# Minibinder design against ClpS

The target is the bacterial ATP-dependent Clp protease adaptor ClpS.

Target sequence: MARGRMDGMTERPEGQTGPRKSGPRVDRPWKVILYNDDVHKFEDVVRQVRKATGFSLLRAMEITYVAHNVGEAVVYEGAFIDCVQVADELRKAGLSARIFG

Starting binder sequence: SIDELLRELKRLYEKVIRLLEELRRAYAGTPELAAVEAFIRFIKAAYRQLVAEANRAKKGSKGARKAIRKQIRGVIRFYRVVIRALRRELAALQ

The predicted pose of the binder on its target:
Amino acid sequence: MARGRMDGMTERPEGQTGPRKSGPRVDRPWKVILYNDDVHKFEDVVRQVRKATGFSLLRAMEITYVAHNVGEAVVYEGAFIDCVQVADELRKAGLSARIFG
Amino acid sequence: SIDELLRELKRLYEKVIRLLEELRRAYAGTPELAAVEAFIRFIKAAYRQLVAEANRAKKGSKGARKAIRKQIRGVIRFYRVVIRALRRELAALQ
Repeated sequence: MARGRMDGMTERPEGQTGPRKSGPRVDRPWKVILYNDDVHKFEDVVRQVRKATGFSLLRAMEITYVAHNVGEAVVYEGAFIDCVQVADELRKAGLSARIFG
Repeated sequence: SIDELLRELKRLYEKVIRLLEELRRAYAGTPELAAVEAFIRFIKAAYRQLVAEANRAKKGSKGARKAIRKQIRGVIRFYRVVIRALRRELAALQ
């Protein structure tokens, strides 16, 4: 039984700190996932995504659309520390976000 | 009805596209152009997918029709937000 994606796929250890590790699944960057929310208006979610990520208006709108229509969207992908910061900003705004690695 | 919602969706979609084309022209020769073109491609693909899903759902169960109406209404609300935001961006460039 898989515990996340180990090595069905090798891929880049793309860490922003320290040397890369080789392993079944550790070569992908960390991700922040935003979940659909019936409480916040679209404009508010877009604004909070922009604040947390620094992304353009249009990119944030795309992410918000996907979260709403699919149920979840990848908001950010990168080093763990940056994902913590993004997720914390989204959570401070009352949005539902998780970090996956 | 699904057809009534699709007509409203189309009207708003076309307005979104026209505003994005204005923004694309305003950003010609700038780094922001690529983001506008990417968003245009995204909106067109998302619209085509939703219309296709809606046409299939018309022939489906009562549950499928109810679900697609809810989805279309949500996208209509999203398009209205996009239109407002794009109008503000265009006004700020003038």

All structures and outcomes described here are computed predictions, and none has been confirmed by experiment.

## Round 1: p.Val82Ala

Binder Val82, in helix 3, rests against target Met61, and this mutation trims it to alanine. As far as binding the target goes, p.Val82Ala is predicted to be beneficial, and it becomes the working design.

Ala82 only grazes Met61, but binder Arg77 now meets target Phe42, and binder Ala85 meets target Leu57. A smaller side chain may let helix 3 settle more comfortably against the target, repaying the contact it gives up.

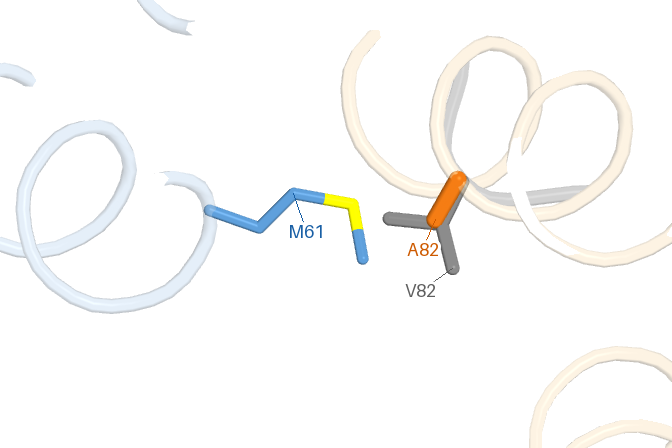
Binder p.Val82Ala beside target Met61, with the old side chain in gray, the new one in orange and the target in blue. In every panel, a dashed line is a polar contact in that particular model; the text goes by what most predictions agree on, which may be fewer bonds.

## Round 2: p.Phe42Tyr

Here p.Phe42Tyr is examined, which adds a hydroxyl to a ring in binder helix 2 that lies against target Glu62, Tyr65 and Val66. Predicted binding is greatly diminished, and the mutation is dropped.

The variant cannot be placed on the target with confidence, so it offers no contacts to interpret. One possibility is that the hydroxyl finds neither room nor a hydrogen-bonding partner at the tip of the ring.

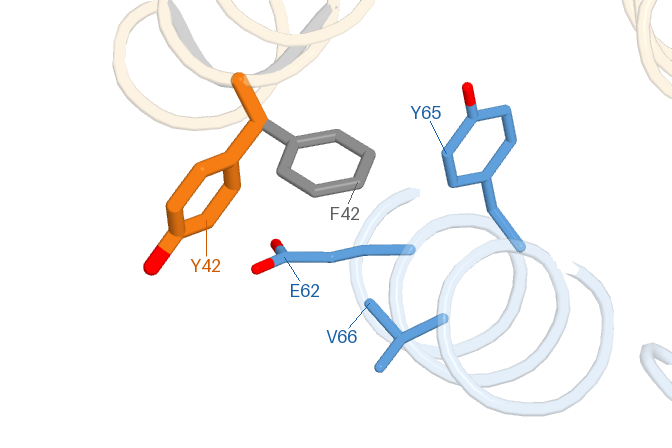
Binder p.Phe42Tyr, laid onto the earlier design's pose, with target Glu62, Tyr65 and Val66.

## Round 3: p.Phe78Tyr

Binder Phe78, in helix 3, sits against target Phe42, Met61 and Tyr65, and this mutation gives it a hydroxyl. The predicted direction for binding is upward, and p.Phe78Tyr joins p.Val82Ala in the working design.

Tyr78 keeps the ring's contacts and adds a hydrogen bond to the backbone of target Met61. That bond is the likely source of the gain. Burying a hydroxyl costs it its interactions with water, and here, perhaps unlike in round 2, a partner is within reach.

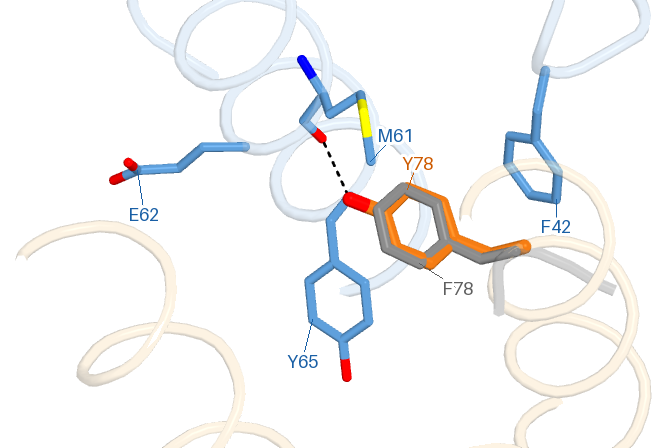
Binder p.Phe78Tyr with target Phe42, Met61, Glu62 and Tyr65.

## Round 4: p.Glu89Phe

Binder Glu89, near the end of helix 3, leans on target Leu57, and the mutation exchanges its acidic side chain for an aromatic one. For target binding, p.Glu89Phe is predicted to be strongly detrimental, so Glu89 stays.

No reliable bound arrangement emerges. Although phenylalanine looks like a natural partner for leucine, a rigid ring may not fit where the flexible glutamate does, or the lost charge may matter.

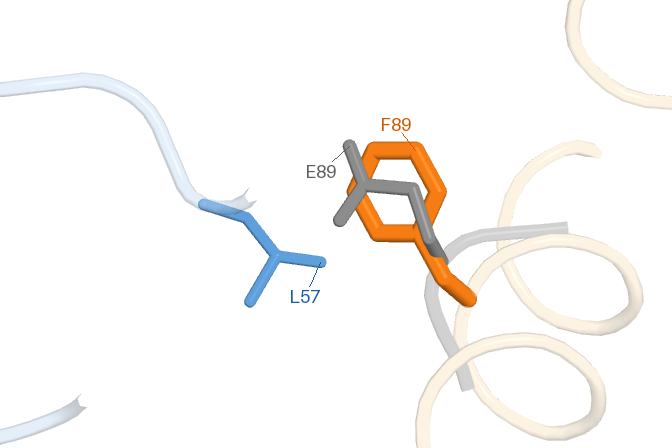
Binder p.Glu89Phe, laid onto the earlier design's pose, with target Leu57.

## Round 5: p.Tyr27Arg

This round examines p.Tyr27Arg, in binder helix 1, where the tyrosine has no consistent contact with the target. Predicted binding is essentially unaffected, and the working design keeps Tyr27.

The arginine does not engage the target either. The position appears to lie outside the interface, which would explain why so large a change in chemistry matters so little.

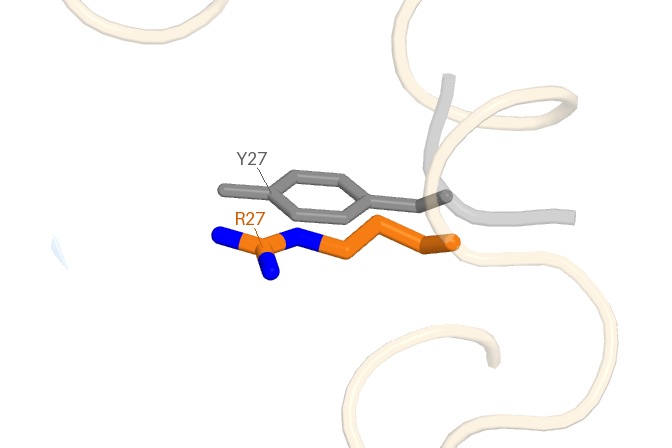
Binder p.Tyr27Arg, with no target residue close enough to be drawn.

## Round 6: p.Phe42Trp

This mutation enlarges the ring of binder Phe42, which contacts target Glu62, Tyr65 and Val66. Predicted binding moves downward, and p.Phe42Trp is set aside.

Trp42 still meets Glu62 and Tyr65 but loses Val66. Tyrosine and tryptophan each add both bulk and a polar group, and both fare worse. The site therefore seems fitted to a plain phenyl ring.

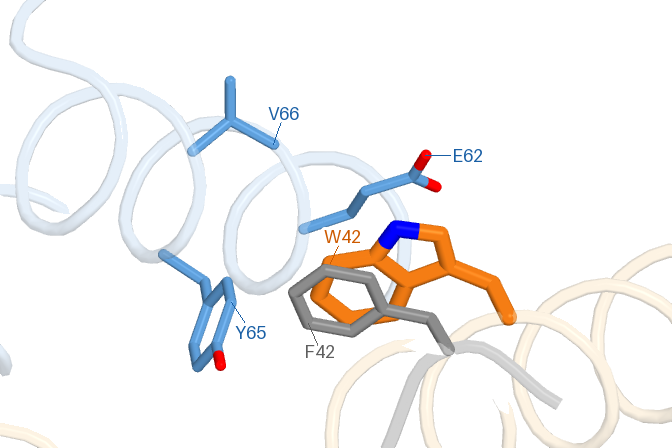
Binder p.Phe42Trp with target Glu62, Tyr65 and Val66.

## Round 7: p.Glu89Tyr

Binder Glu89, the neighbor of target Leu57, is replaced with a ring that carries a polar tip. Where binding is concerned, p.Glu89Tyr is expected to be highly detrimental, and the working design is unchanged.

As with phenylalanine, the modelled complex is too uncertain to read. The hydroxyl offers no rescue, which suggests that the trouble lies in what the two mutations share: added aromatic bulk and the loss of the carboxylate.

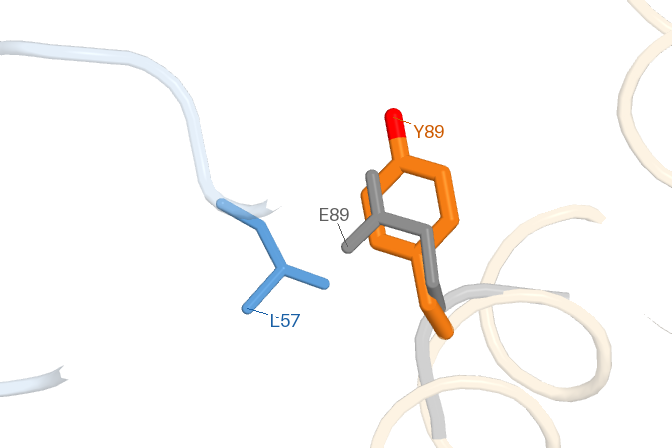
Binder p.Glu89Tyr, laid onto the earlier design's pose, with target Leu57.

## Round 8: p.Val81Tyr

Here p.Val81Tyr is examined, placing a large aromatic residue in binder helix 3 where valine touches target Phe42 and Glu43. Modelled binding is enhanced, and the mutation is carried forward with p.Val82Ala and p.Phe78Tyr.

Tyr81 keeps those contacts and extends to target Val46 and Met61. The salt bridge to target Glu43 passes from binder Arg84 to Arg88. Binder Ala85 leaves target Leu57, and binder Tyr78 gives up its packing against Met61 while keeping the backbone hydrogen bond. The new ring probably covers a hydrophobic patch that valine is too short to reach, outweighing these losses.

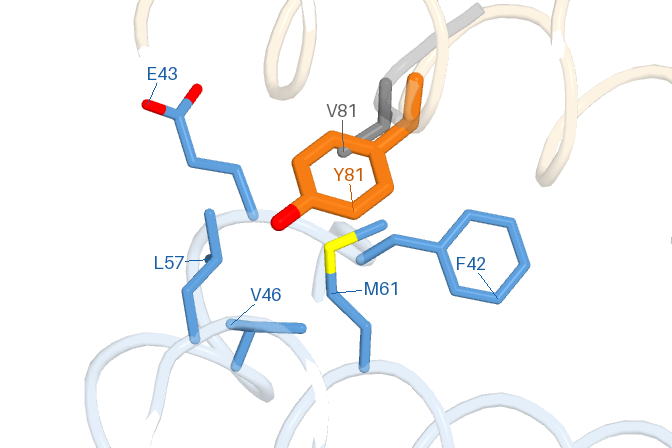
Binder p.Val81Tyr with target Phe42, Glu43, Val46, Leu57 and Met61.

## Round 9: p.Leu86Pro

Binder Leu86, in helix 3, just brushes target Leu58 and is changed to proline. The predicted effect on binding points steeply downward, and Leu86 is retained.

Pro86 has no lasting contact with the target, but losing so light a touch hardly explains the size of the drop. Proline lacks the amide hydrogen that a helix needs for its backbone hydrogen bonds, so it probably disturbs the helix that presents binder Tyr78, Tyr81 and Glu89.

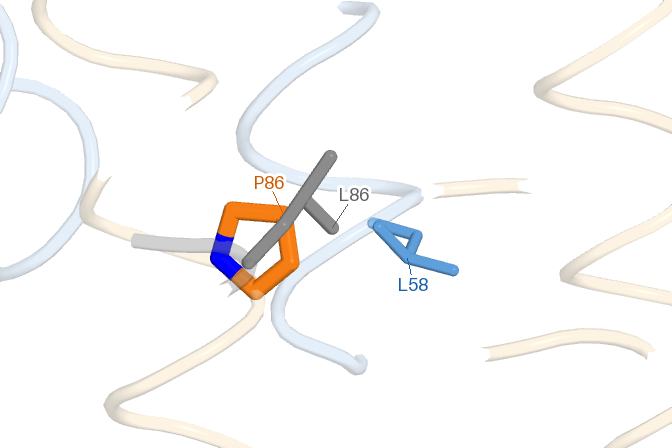
Binder p.Leu86Pro with target Leu58.

## Round 10: p.Phe39Ile

Binder Phe39, in helix 2, spans target Leu58, Met61 and Glu62, and the mutation substitutes a shorter, branched side chain. As far as target binding goes, p.Phe39Ile is predicted to be very detrimental, and it is not kept.

Ile39 reaches only Leu58, and a new contact between binder Leu23 and that same target residue does not make up the difference. Hydrophobic character alone seems insufficient here. The length and flat face of the ring are probably needed to cover Met61 and Glu62.

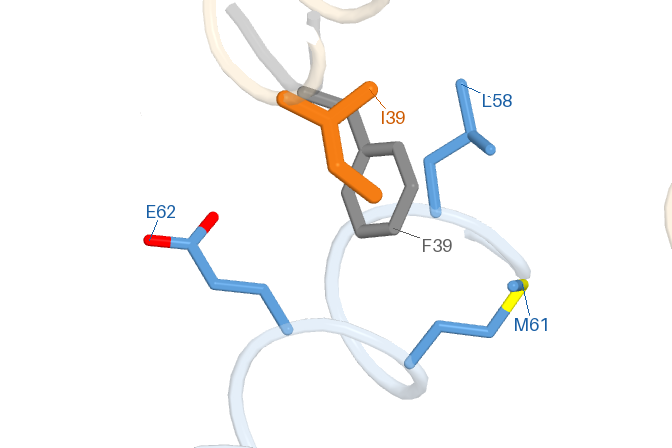
Binder p.Phe39Ile with target Leu58, Met61 and Glu62.

## Round 11: p.Tyr81Phe

This round examines p.Tyr81Phe, which removes the hydroxyl from the binder ring lying across target Phe42, Glu43, Val46 and Met61. Computed binding is about the same, and Tyr81 remains in the working design.

Phe81 touches the same target residues, suggesting that the ring accounts for the gain in round 8 and the hydroxyl is dispensable. Binder Ala85 picks up target Met61, and the salt bridge to target Glu43 returns from binder Arg88 to Arg84. Either arginine appears able to serve.

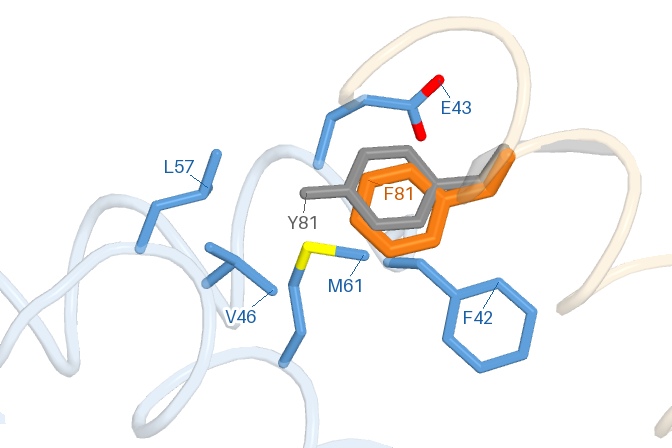
Binder p.Tyr81Phe with target Phe42, Glu43, Val46, Leu57 and Met61.

## Round 12: p.Tyr78Leu

Binder Tyr78 lies against target Phe42 and Tyr65 and hydrogen-bonds to the backbone of target Met61. The mutation puts leucine in its place. The direction for predicted binding is sharply downward, so the tyrosine stays.

Leu78 still touches Phe42 and Tyr65 but cannot form the hydrogen bond, and the salt bridge from binder Arg88 to target Glu43 also disappears. The drop probably reflects both the missing bond and a poorer fit against the target's aromatic rings.

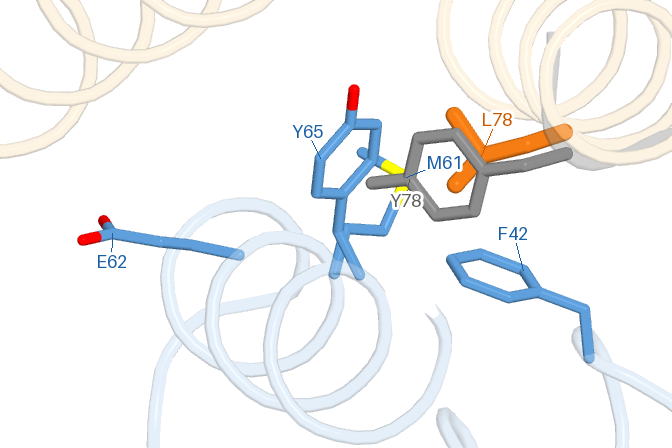
Binder p.Tyr78Leu with target Phe42, Met61, Glu62 and Tyr65.

## Round 13: p.Tyr78Met

Flexible methionine now replaces binder Tyr78, with its contacts to target Phe42 and Tyr65 and its bond to the Met61 backbone. For binding the target, p.Tyr78Met is predicted to be severely detrimental, and it is discarded.

Met78 contacts Phe42, Met61 and Tyr65. Binder Ala85 regains target Leu57, and binder Arg84 takes over from Arg88 at target Glu43. The interface thus remains well populated, but the backbone hydrogen bond is gone. Tyrosine outperforms phenylalanine, leucine and methionine here, which suggests that the position favors a rigid ring holding a hydroxyl toward the target backbone.

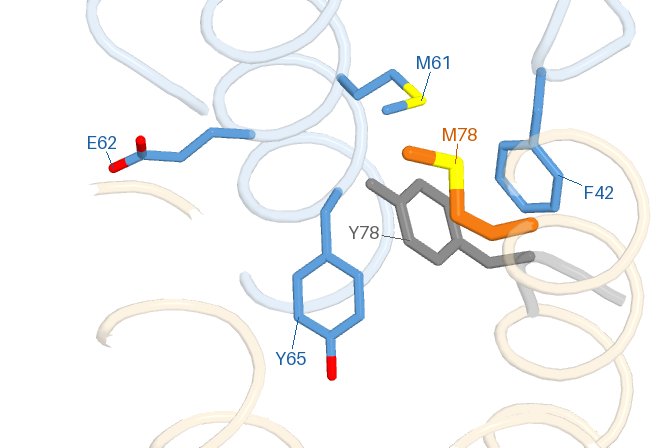
Binder p.Tyr78Met with target Phe42, Met61, Glu62 and Tyr65.

## Round 14: p.Leu23Ile

Here p.Leu23Ile is examined, a conservative change in binder helix 1 at a residue that only skims target Leu58. Predicted binding is largely unaffected, and the working design keeps Leu23.

Ile23 makes no persistent contact with the target. The original touch apparently contributes little, in keeping with a peripheral role for this helix.

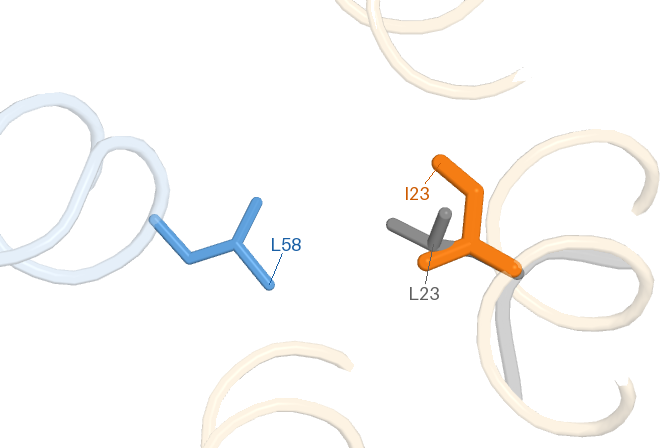
Binder p.Leu23Ile with target Leu58.

## Round 15: p.Glu89Asn

This mutation turns binder Glu89, which rests against target Leu57, into a shorter, uncharged polar residue. The computed trend in binding is downward, and p.Glu89Asn is not adopted.

Asn89 still meets Leu57, so the contacts do not explain the loss. Aromatic bulk cannot be the only way to upset this position. The charge of glutamate may matter, as may its greater tendency to form a helix.

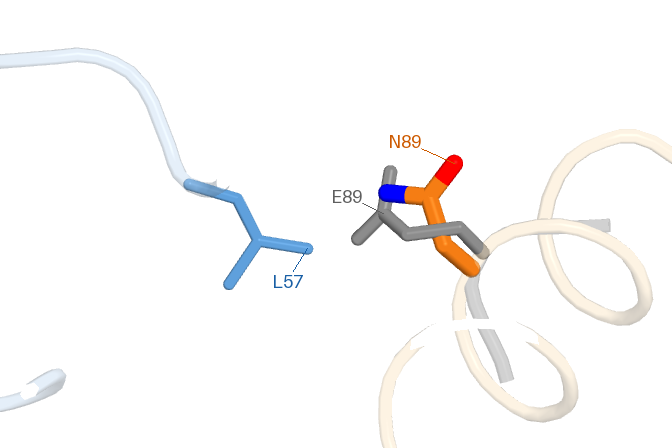
Binder p.Glu89Asn with target Leu57.

## Round 16: p.Glu89Leu

Binder Glu89 is exchanged for leucine, offering its neighbor, target Leu57, an aliphatic partner. In terms of binding, p.Glu89Leu is predicted to be detrimental, and glutamate is again retained.

Leu89 makes only glancing contact with Leu57, although binder Ala85 gains target Met61. Leucine suits helices well, so helix propensity cannot account for every result here. All the replacements remove both the negative charge and the unbranched, flexible stem of glutamate. Either could matter, though no salt bridge from Glu89 to the target is seen.

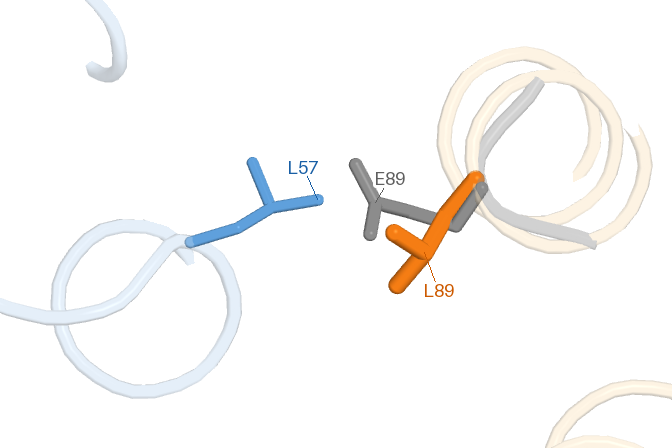
Binder p.Glu89Leu with target Leu57.

## Round 17: p.Tyr81Ile

This round examines p.Tyr81Ile, which replaces the binder ring covering target Phe42, Glu43, Val46 and Met61 with a branched aliphatic group. Expected binding is much diminished, and Tyr81 stays.

Ile81 keeps Phe42 and Glu43 but falls short of Val46 and Met61, just as the original valine does. With tyrosine and phenylalanine performing alike, the reach of an aromatic ring is the likeliest explanation for the whole series.

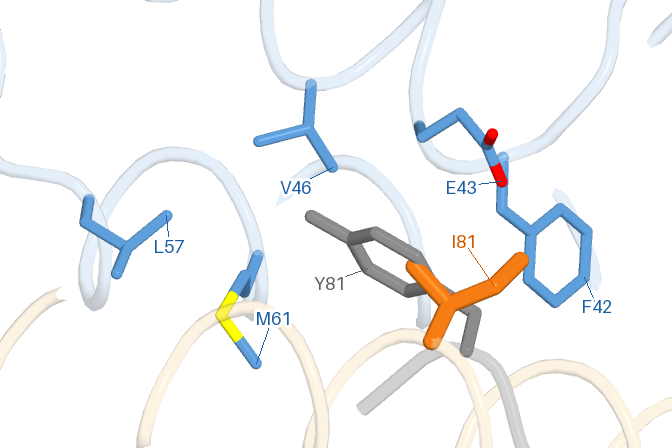
Binder p.Tyr81Ile with target Phe42, Glu43, Val46, Leu57 and Met61.

## Round 18: p.Ala82Leu

Binder Ala82 is in light contact with target Met61, and this mutation enlarges it to leucine. Predicted binding heads downward, and the working design keeps alanine.

Leu82 sits more fully against Met61, as does binder Tyr78, and binder Arg77 meets target Phe42. However, the salt bridge from binder Arg88 to target Glu43 is lost. Both valine and leucine touch Met61 more than alanine does and both fare worse, so bulk here may hinder the seating of helix 3.

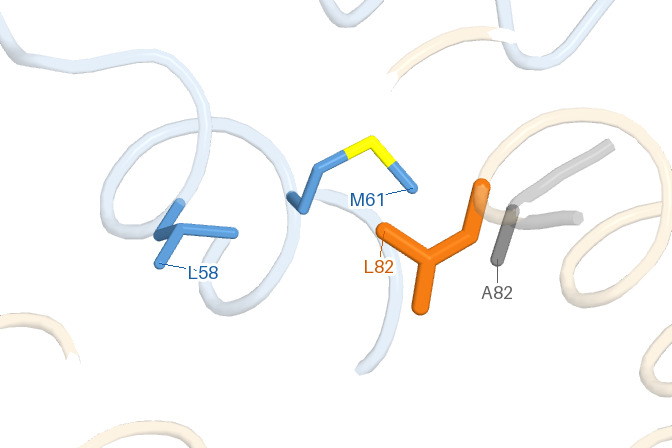
Binder p.Ala82Leu with target Leu58 and Met61.

## The final design

The best design overall is the one from round 8, carrying p.Phe78Tyr, p.Val81Tyr and p.Val82Ala. Its predicted binding is far better than that of the starting design, and its interface is modelled with confidence.

Final binder sequence: SIDELLRELKRLYEKVIRLLEELRRAYAGTPELAAVEAFIRFIKAAYRQLVAEANRAKKGSKGARKAIRKQIRGVIRYYRYAIRALRRELAALQ

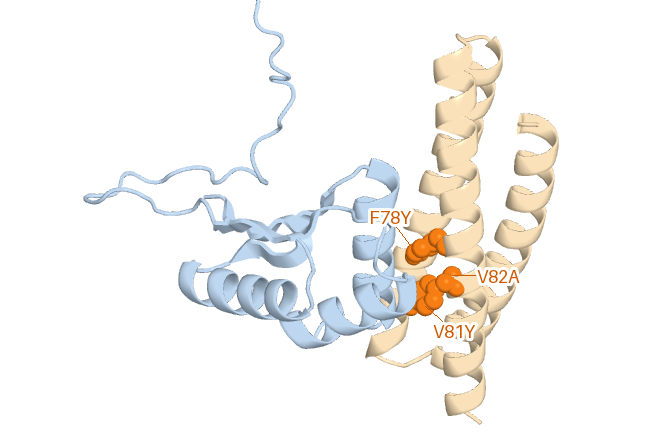
The whole final complex, with the target in pale blue, the binder in pale orange and the side chains that differ from the start as orange spheres.

## What ClpS wants from a binder

The predictions favor aromatic side chains on binder helices 2 and 3, fitted against a helical, largely hydrophobic target surface around Met61 and Tyr65. In helix 2, they favor phenylalanine at position 39, across target Leu58, Met61 and Glu62, and at position 42, against target Glu62, Tyr65 and Val66. Binder Val36 adds contact with target Leu58, and binder Ala46 and Val75 with target Tyr65, though these positions remain untested.

In helix 3, the predictions favor tyrosine at position 78, for its ring and its hydrogen bond to the backbone of target Met61. Position 81 does best with tyrosine or phenylalanine, which reach target Val46 and Met61, while position 82 does best with small alanine. Binder Arg84 or Arg88 can pair with target Glu43, and glutamate is preferred at position 89, beside target Leu57, for reasons that remain unclear.

The predictions argue against trading the rings at binder positions 39, 78 and 81 for aliphatic side chains, enlarging positions 42 or 82, putting proline at 86, or replacing Glu89, especially with a ring. The changes tried in helix 1 make little difference. Throughout, the fit of each side chain is a better guide to predicted binding than added contact alone.